# Side-chain requirements of an antibody interface with a GIY-YIG domain-containing protein

A protein rich in charged and amide side chains poses a problem of exchange. Its polar groups are already well served by water, so a binder must replace the hydrogen bonds it displaces while finding enough nonpolar surface to bury. Here the target is a GIY-YIG domain-containing protein and the binder is an antibody Fv. All structures and binding outcomes below are computed predictions, not experimental measurements.

Target sequence: MTINNQKSLNNELCKIKNKPPTWSLYIVQTRFGHWYTGITVDVARRIATHQAGKGAKNLKGKGPLMLIHQQQVGTKSDASKLEYAIKKLPRAKKEAYVAAFKEGVNTAEFVKS

Starting binder: VH: QVQLVQSGAELKKPGSSVKVSCKASGYTFTDDYMNWVKQAPGQGLEWIGRIDPGDDETHYNQDFKDKATLTVDKSTNTAYMELSSLRSEDTAVYYCARRDNQTLDDWGQGTLVTVSS VL: DIQMTQSPSTLSASVGDRVTITCKASENSGQPLSWYQQKPGKAPKLLIYGTSKLQTGVPSRFSGSGSGTDFTLTISSLQPDDFATYYCGQLHNYSFTFGQGTKVEVK

Residues are numbered sequentially along each chain, not by an antibody convention. Binder residues are marked heavy or light. Each design is made from, and compared with, the best so far, called the reference. The first reference is the starting binder, which the model cannot place on the target with confidence.

(1) The light Y94L mutation seems to hurt predicted binding. It replaces an aromatic ring and its hydroxyl in CDR-L3 with a branched aliphatic side chain. Neither version has a reliable placement, so no particular contact can explain the decline. The starting binder remains the reference.

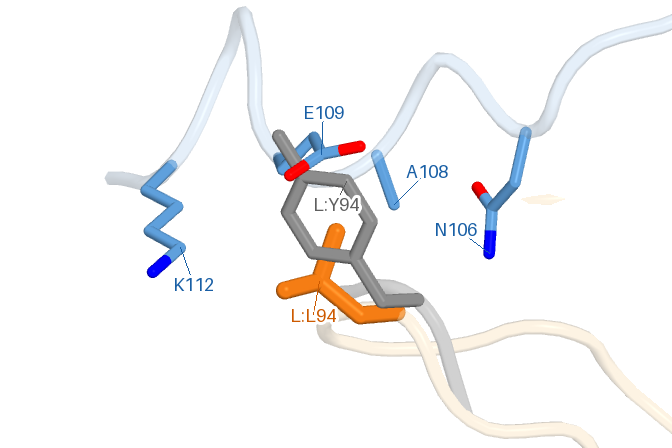
Light Y94L near target Asn106, Ala108, Glu109 and Lys112, with the old binder laid onto the new pose, the old side chain in gray, the new in orange and target residues in blue. Here and below, any dashes link polar atoms that lie close in one sampled model; the text goes by what most predictions agree on, which may be fewer bonds.

(2) For the binder carrying heavy E57K + light G50R + light S52D + light L91I, predicted association is favored over the reference. A defined interface now appears. In CDR-L2, light Arg50 lies against target Gln70 and hydrogen-bonds to it, with a backbone hydrogen bond to Gln72 as well, while light Asp52 hydrogen-bonds to Gln72. Such polar side chains plausibly suit the amides of this target strand. Light Ile91 in CDR-L3 rests against target Glu103, and heavy Lys57 in CDR-H2 makes no lasting contact. The credit cannot be divided here, and all four mutations enter the reference.

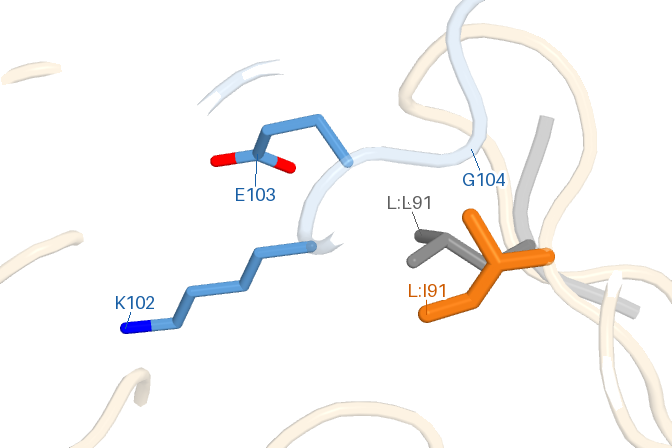
Light L91I with target Lys102, Glu103 and Gly104.

(3) For the light Y94N variant, the interface is predicted to bind far worse. Light Tyr94 forms a main-chain hydrogen bond with target Glu103 and covers Glu103 and Val105, whereas the asparagine variant has no dependable placement. Asparagine has the same backbone groups, so the missing ring is the likely cause, consistent with leucine also falling short. The tyrosine stays.

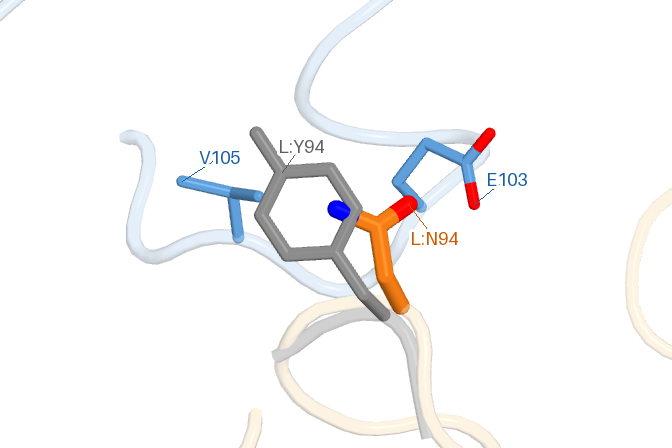
Light Y94N with target Glu103 and Val105, the variant laid onto the earlier design's pose.

(4) In the heavy G54K variant, predicted recognition of the target is improved over the reference. The mutation adds a positive charge to CDR-H2 and restricts its backbone, but neither glycine nor lysine touches the target consistently. The contacts leave the gain unexplained. Heavy Lys54 is carried forward.

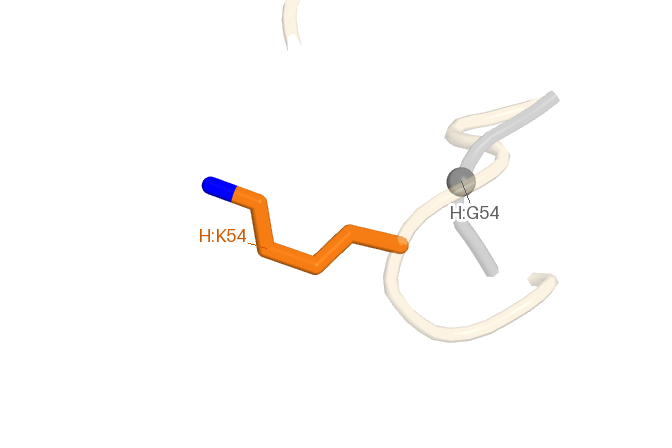
Heavy G54K, with no target residue close enough to be drawn.

(5) The heavy Y33D + heavy Q102D + light Q31W variant is predicted to be a far worse binder than the reference. Beforehand, heavy Tyr33 in CDR-H1 lies against target Lys102 and Glu103 and hydrogen-bonds to the latter, while heavy Gln102 in CDR-H3 grazes Phe101 and Lys102. Light Gln31 in CDR-L1 hydrogen-bonds to the target Phe101 backbone and contacts Phe101 and Gly104. The variant cannot be placed reliably. New carboxylates may repel Glu103, and tryptophan may be too bulky, but these effects are not separated. None of the mutations is kept.

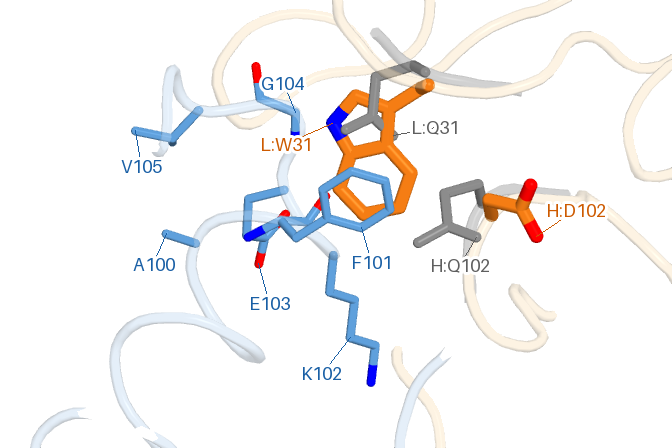
Light Q31W and heavy Q102D beside target Ala100 to Val105, the variant laid onto the earlier design's pose.

(6) Consider heavy Y33F + heavy D52N. Relative to the reference, predicted affinity is raised. Heavy Phe33 keeps a ring against target Glu103 but gives up the hydrogen bond and the Lys102 contact. Heavy position 52, in CDR-H2, has no persistent contact before or after. CDR-H3 meanwhile engages further: heavy Arg99 and Gln102 hydrogen-bond to the backbone of target Lys102 and Phe101, respectively, and heavy Asn101 meets Lys102. These gains may outweigh the lost hydroxyl bond. The pair joins the reference.

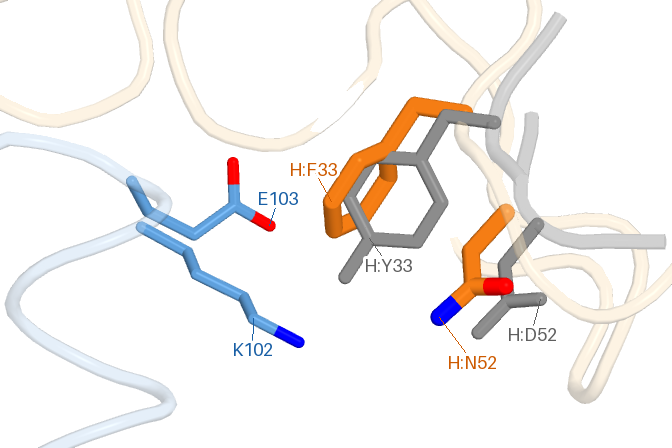
Heavy Y33F and heavy D52N with target Lys102 and Glu103.

(7) The heavy T103S + light S29T + light G30N combination seems to help predicted binding. Heavy position 103 in CDR-H3 and light position 29 in CDR-L1 remain without regular contacts, and light Asn30 only brushes target Phe101, as glycine does. The binder settles somewhat differently, perhaps through altered loop shape, but no direct contact accounts for the gain. This design becomes the reference.

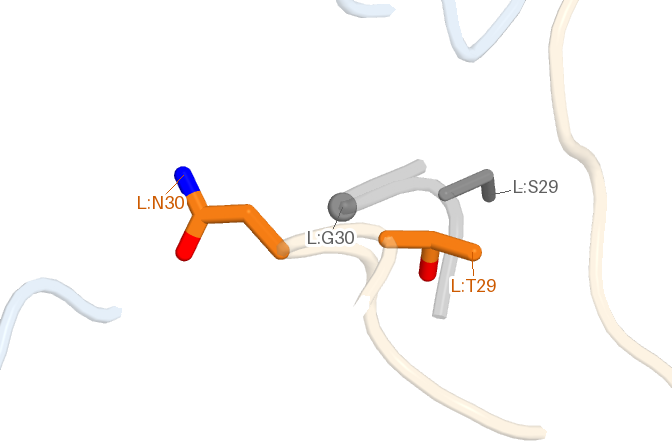
Light G30N and light S29T, with no target residue close enough to be drawn.

(8) For the binder carrying light R50G + light K53F, predicted association is strongly disfavored relative to the reference. Light Arg50 rests on target Gln70, which glycine scarcely reaches. In CDR-L2, light Lys53 lies against target Asn11, but as the binder moves, the replacing phenylalanine meets Val43, Ala44, Ile47 and Leu67 instead. These hydrophobic partners suit a ring, yet apparently do not repay the loss of the earlier arrangement. The reference stands.

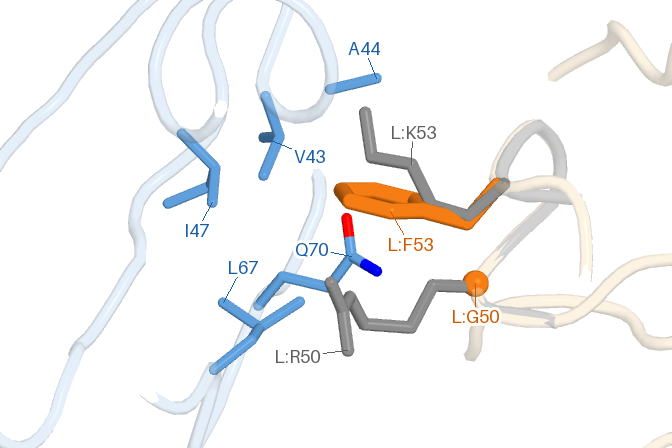
Light K53F and light R50G with target Val43, Ala44, Ile47, Leu67 and Gln70, the old binder laid onto the new pose.

(9) For the light R50G + light D52E + light I91P variant, the modelled interface binds far worse. The binder is displaced, and light Gly50 leaves target Gln70, just skimming Gln72. Light Glu52 trades a faint Gln72 contact for a salt bridge with target Lys19 and a hydrogen bond to Thr22. Light Ile91 covers target Glu103 and Gly104, whereas proline only grazes Gly104. Heavy Asp31 gains a backbone hydrogen bond with target Lys102, but heavy Arg99 loses its salt bridge to Glu103. The new polar bonds seem poor compensation, and the design is set aside.

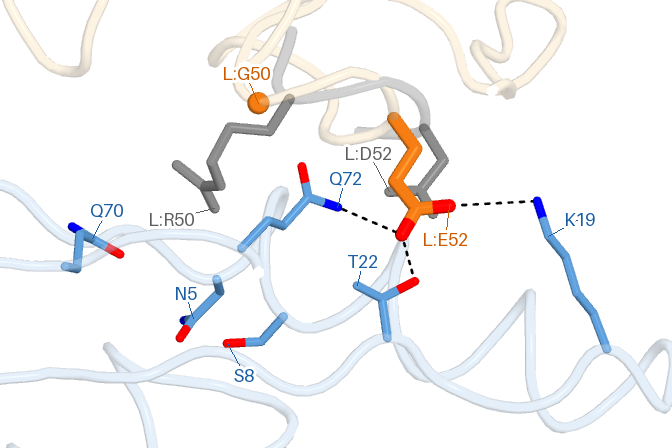
Light D52E and light R50G with target Lys19, Thr22, Gln70 and Gln72.

(10) In the heavy Q102W + light D52Y variant, predicted recognition is much poorer than in the reference. Heavy Gln102 lies against target Phe101 and hydrogen-bonds to its backbone, while light Asp52 is at the margin of Gln72. With both replaced by large aromatics, the model finds no trustworthy arrangement. Crowding is plausible at either position, and both mutations are dropped.

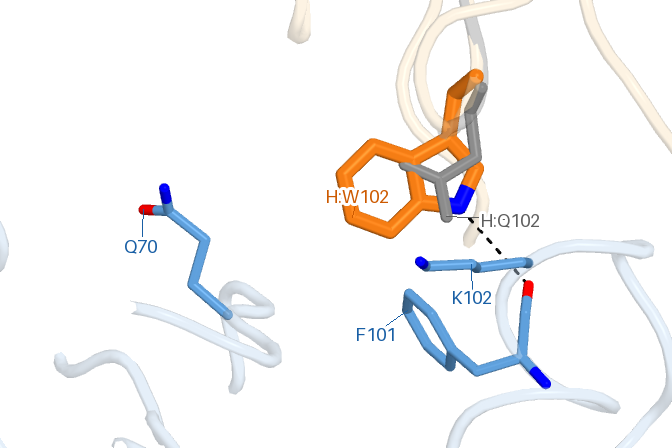
Heavy Q102W with target Gln70, Phe101 and Lys102.

(11) The light R50G variant is predicted to be a worse binder than the reference. Without the long arginine side chain, the target Gln70 contact disappears, only a glancing approach to Gln72 remains, and the binder repositions. This isolated reversion suggests that light Arg50 braces the Fv against the strand. It also suggests that the companion mutations add to the larger losses in designs 8 and 9. The arginine is retained.

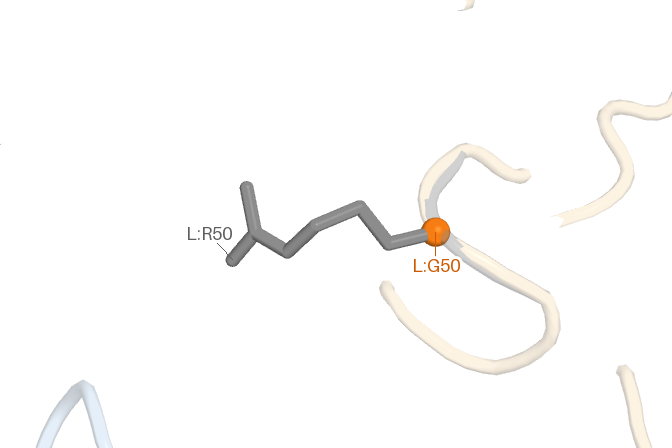
Light R50G, the old binder laid onto the new pose, with no target residue close enough to be drawn.

(12) Consider heavy D105A. Relative to the reference, predicted affinity is neither appreciably raised nor lowered. This CDR-H3 position has no sustained target contact with either side chain. Heavy Gln102 loses its hydrogen bond to the target Phe101 backbone, so that bond alone appears dispensable. The reference is unchanged.

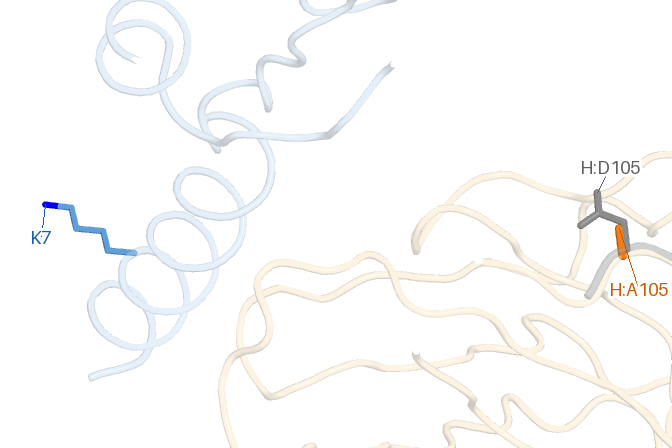
Heavy D105A with target Lys7.

(13) The heavy R99N + light R50G + light N93R combination seems to hurt predicted binding severely. Heavy Arg99 pairs with target Glu103 and hydrogen-bonds to the Lys102 backbone, while the shorter, neutral asparagine hardly reaches Lys102. Light Gly50 again forfeits Gln70. Light Arg93 in CDR-L3 preserves the asparagine's main-chain bond with target Gly104. In the altered orientation, heavy Asp31 and Asp32 bond to target Lys102 and heavy Phe33 meets Ala99, but light Gln31 and Pro32 release Phe101. Losing both arginine contacts probably matters, and nothing is carried forward.

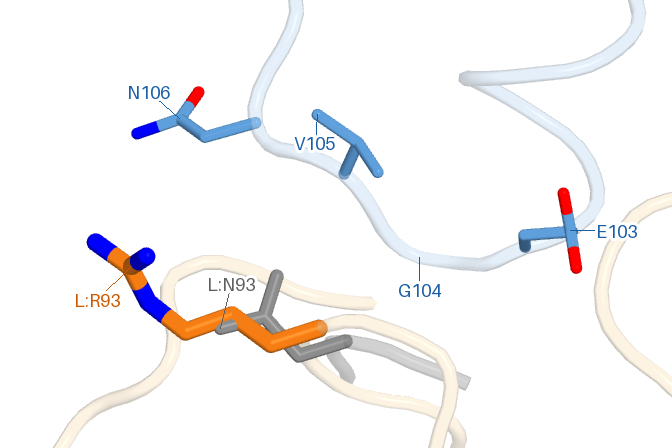
Light N93R with target Glu103, Gly104, Val105 and Asn106.

(14) For the binder carrying heavy R99D + heavy N101I + light Y49F + light D52E, predicted association is heavily disfavored relative to the reference. Heavy Asp99 loses the arginine's bonds, and heavy Ile101 loses a marginal contact with target Lys102. In the framework, light Tyr49 rests on target Lys7, but phenylalanine does not. The binder moves, with light Glu52 hydrogen-bonding to target Gln72 and heavy Gln102 meeting Lys102. Reversing the charge opposite Glu103 is a likely liability, though not isolated. The reference holds.

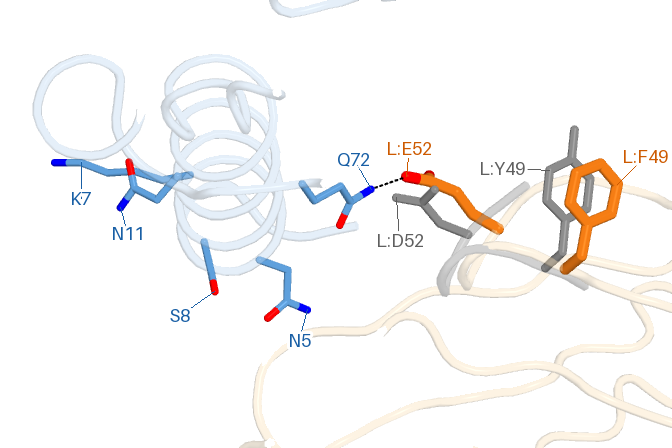
Light D52E and light Y49F with target Asn5, Lys7, Ser8, Asn11 and Gln72.

(15) For the heavy D100G + light Q31N + light D52F variant, the interface is expected to bind worse. Light Asn31, a methylene shorter than glutamine, keeps contact with target Gly104 but bonds to that backbone instead of Phe101. Heavy Gly100 in CDR-H3 newly grazes target Lys102, and light Phe52 remains peripheral to Gln72. As the binder adjusts, heavy Gln102 meets target Lys102 and light Asn93 gains a main-chain bond with Glu103, but light Pro32 leaves Phe101 and light Ile91 leaves Gly104. Reduced cover of Phe101 may explain the decline. The mutations are discarded.

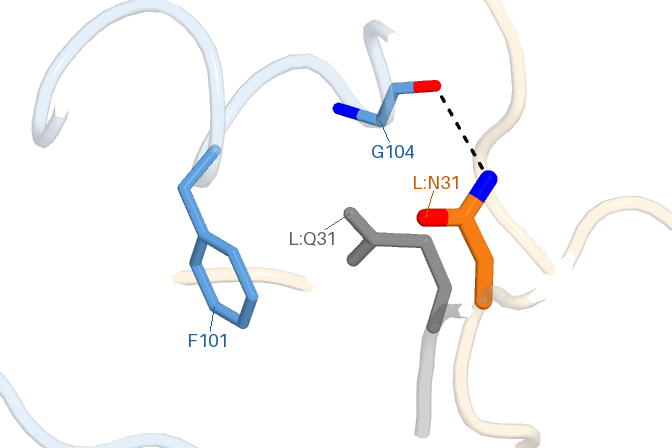
Light Q31N with target Phe101 and Gly104.

(16) In the heavy R99Y + light I91L variant, modelled recognition is far poorer than in the reference. Heavy Tyr99 cannot form the salt bridge with target Glu103 and only brushes Lys102. The binder shifts, and heavy Gln102 loses its bond to target Phe101. Light Leu91 covers target Glu103 and Gly104 as isoleucine does, making the lost arginine the likelier cause. Neither mutation is adopted.

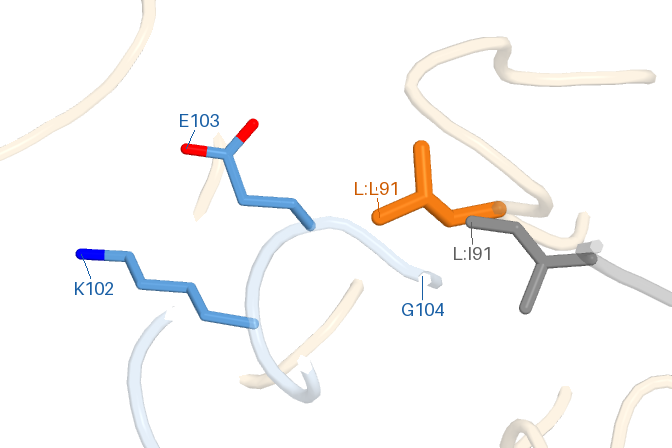
Light I91L with target Lys102, Glu103 and Gly104.

(17) The heavy F33Y + light R50G + light D52F + light I91L variant is predicted to be a much worse binder than the reference. Heavy Tyr33 recovers its contact with target Lys102 and its hydrogen bond to Glu103, and light Leu91 keeps the isoleucine's partners. Light Gly50, however, gives up target Gln70, and light Phe52 moves from Gln72 to Thr22 and Gly74. Light Asn30 gains a hydrogen bond to target Thr107 as light Gln31 loses its bond to Phe101. The added contacts apparently cannot offset this displacement, and the reference remains.

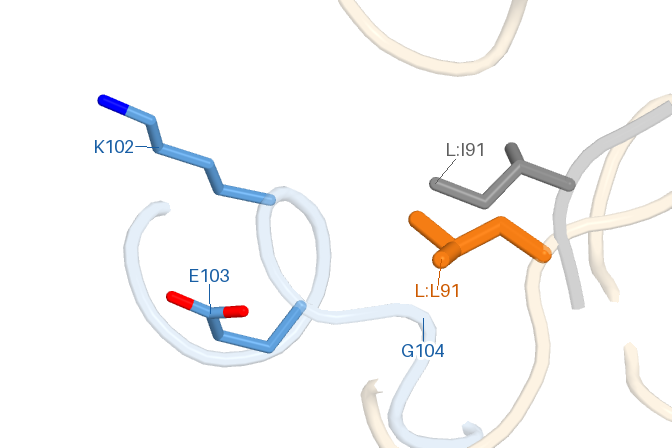
Light I91L beside target Lys102, Glu103 and Gly104.

(18) Consider heavy Q102G + light Y49W. Relative to the reference, predicted affinity is greatly lowered. Heavy Gly102 loses both the hydrogen bond and the close fit with target Phe101, and light Trp49 fails to keep the tyrosine's contact with target Lys7. The binder reorients, drawing light Gln31 and Pro32 off Phe101 too. Since design 12 tolerates loss of the heavy Gln102 hydrogen bond, the wider loss of contact is the more plausible cause. The pair is not kept.

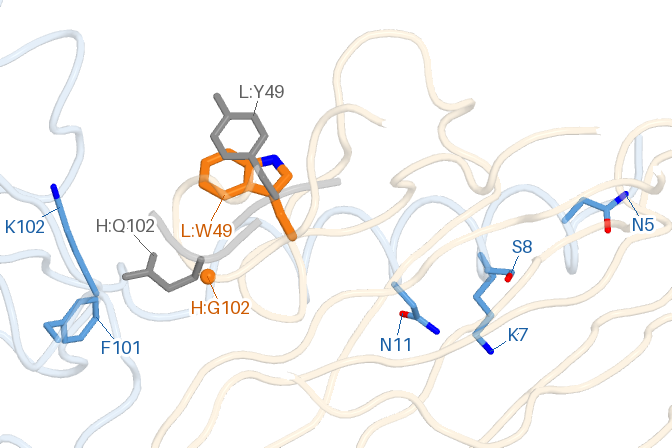
Heavy Q102G and light Y49W with target Lys7, Asn11, Phe101 and Lys102.

The best overall is design 7, which has a confidently modelled interface and is predicted to bind far better than the starting Fv. It carries heavy Y33F + D52N + G54K + E57K + T103S and light S29T + G30N + G50R + S52D + L91I.

Final binder: VH: QVQLVQSGAELKKPGSSVKVSCKASGYTFTDDFMNWVKQAPGQGLEWIGRINPKDDKTHYNQDFKDKATLTVDKSTNTAYMELSSLRSEDTAVYYCARRDNQSLDDWGQGTLVTVSS VL: DIQMTQSPSTLSASVGDRVTITCKASENTNQPLSWYQQKPGKAPKLLIYRTDKLQTGVPSRFSGSGSGTDFTLTISSLQPDDFATYYCGQIHNYSFTFGQGTKVEVK

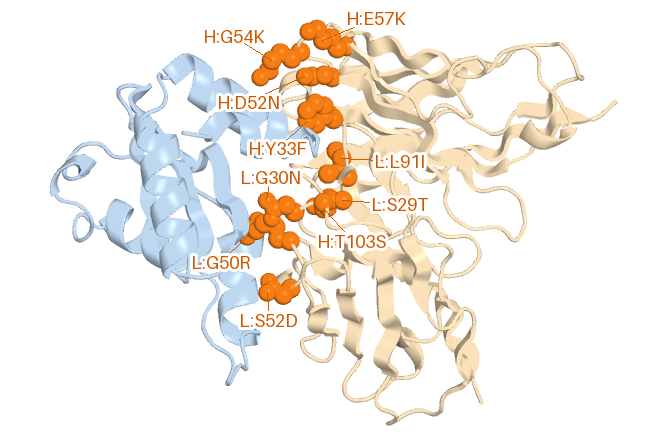
The whole final complex, with the target in pale blue, the binder in pale orange and side chains that differ from the start as orange spheres.

The predictions favor a binder that surrounds the target's helix end and adjoining loop, from Phe101 to Val105. Target Glu103 is best met by positive charge, from heavy Arg99 and heavy Arg50, and by nonpolar cover from heavy Phe33, light Ile91 and light Tyr94. Target Phe101 is held by light Pro32 and by long, neutral amides at light 31 and heavy 102, which lie against it while bonding to its backbone. Light Asn93 and Tyr94 add main-chain bonds to target Gly104 and Glu103. Further support comes from light Arg50 on target Gln70, light Tyr49 on Lys7 and light Lys53 on Asn11.

Single mutations argue most directly for keeping the ring at light 94 and the arginine at light 50, and for heavy Lys54, whose benefit remains unexplained. With less certainty, the combined mutations argue against replacing heavy Arg99 or light Tyr49, resizing either glutamine, or putting aromatics at light 52 and 53. Above all, the predictions disfavor new contacts gained at the cost of the hold on target Phe101, Glu103 and Gln70.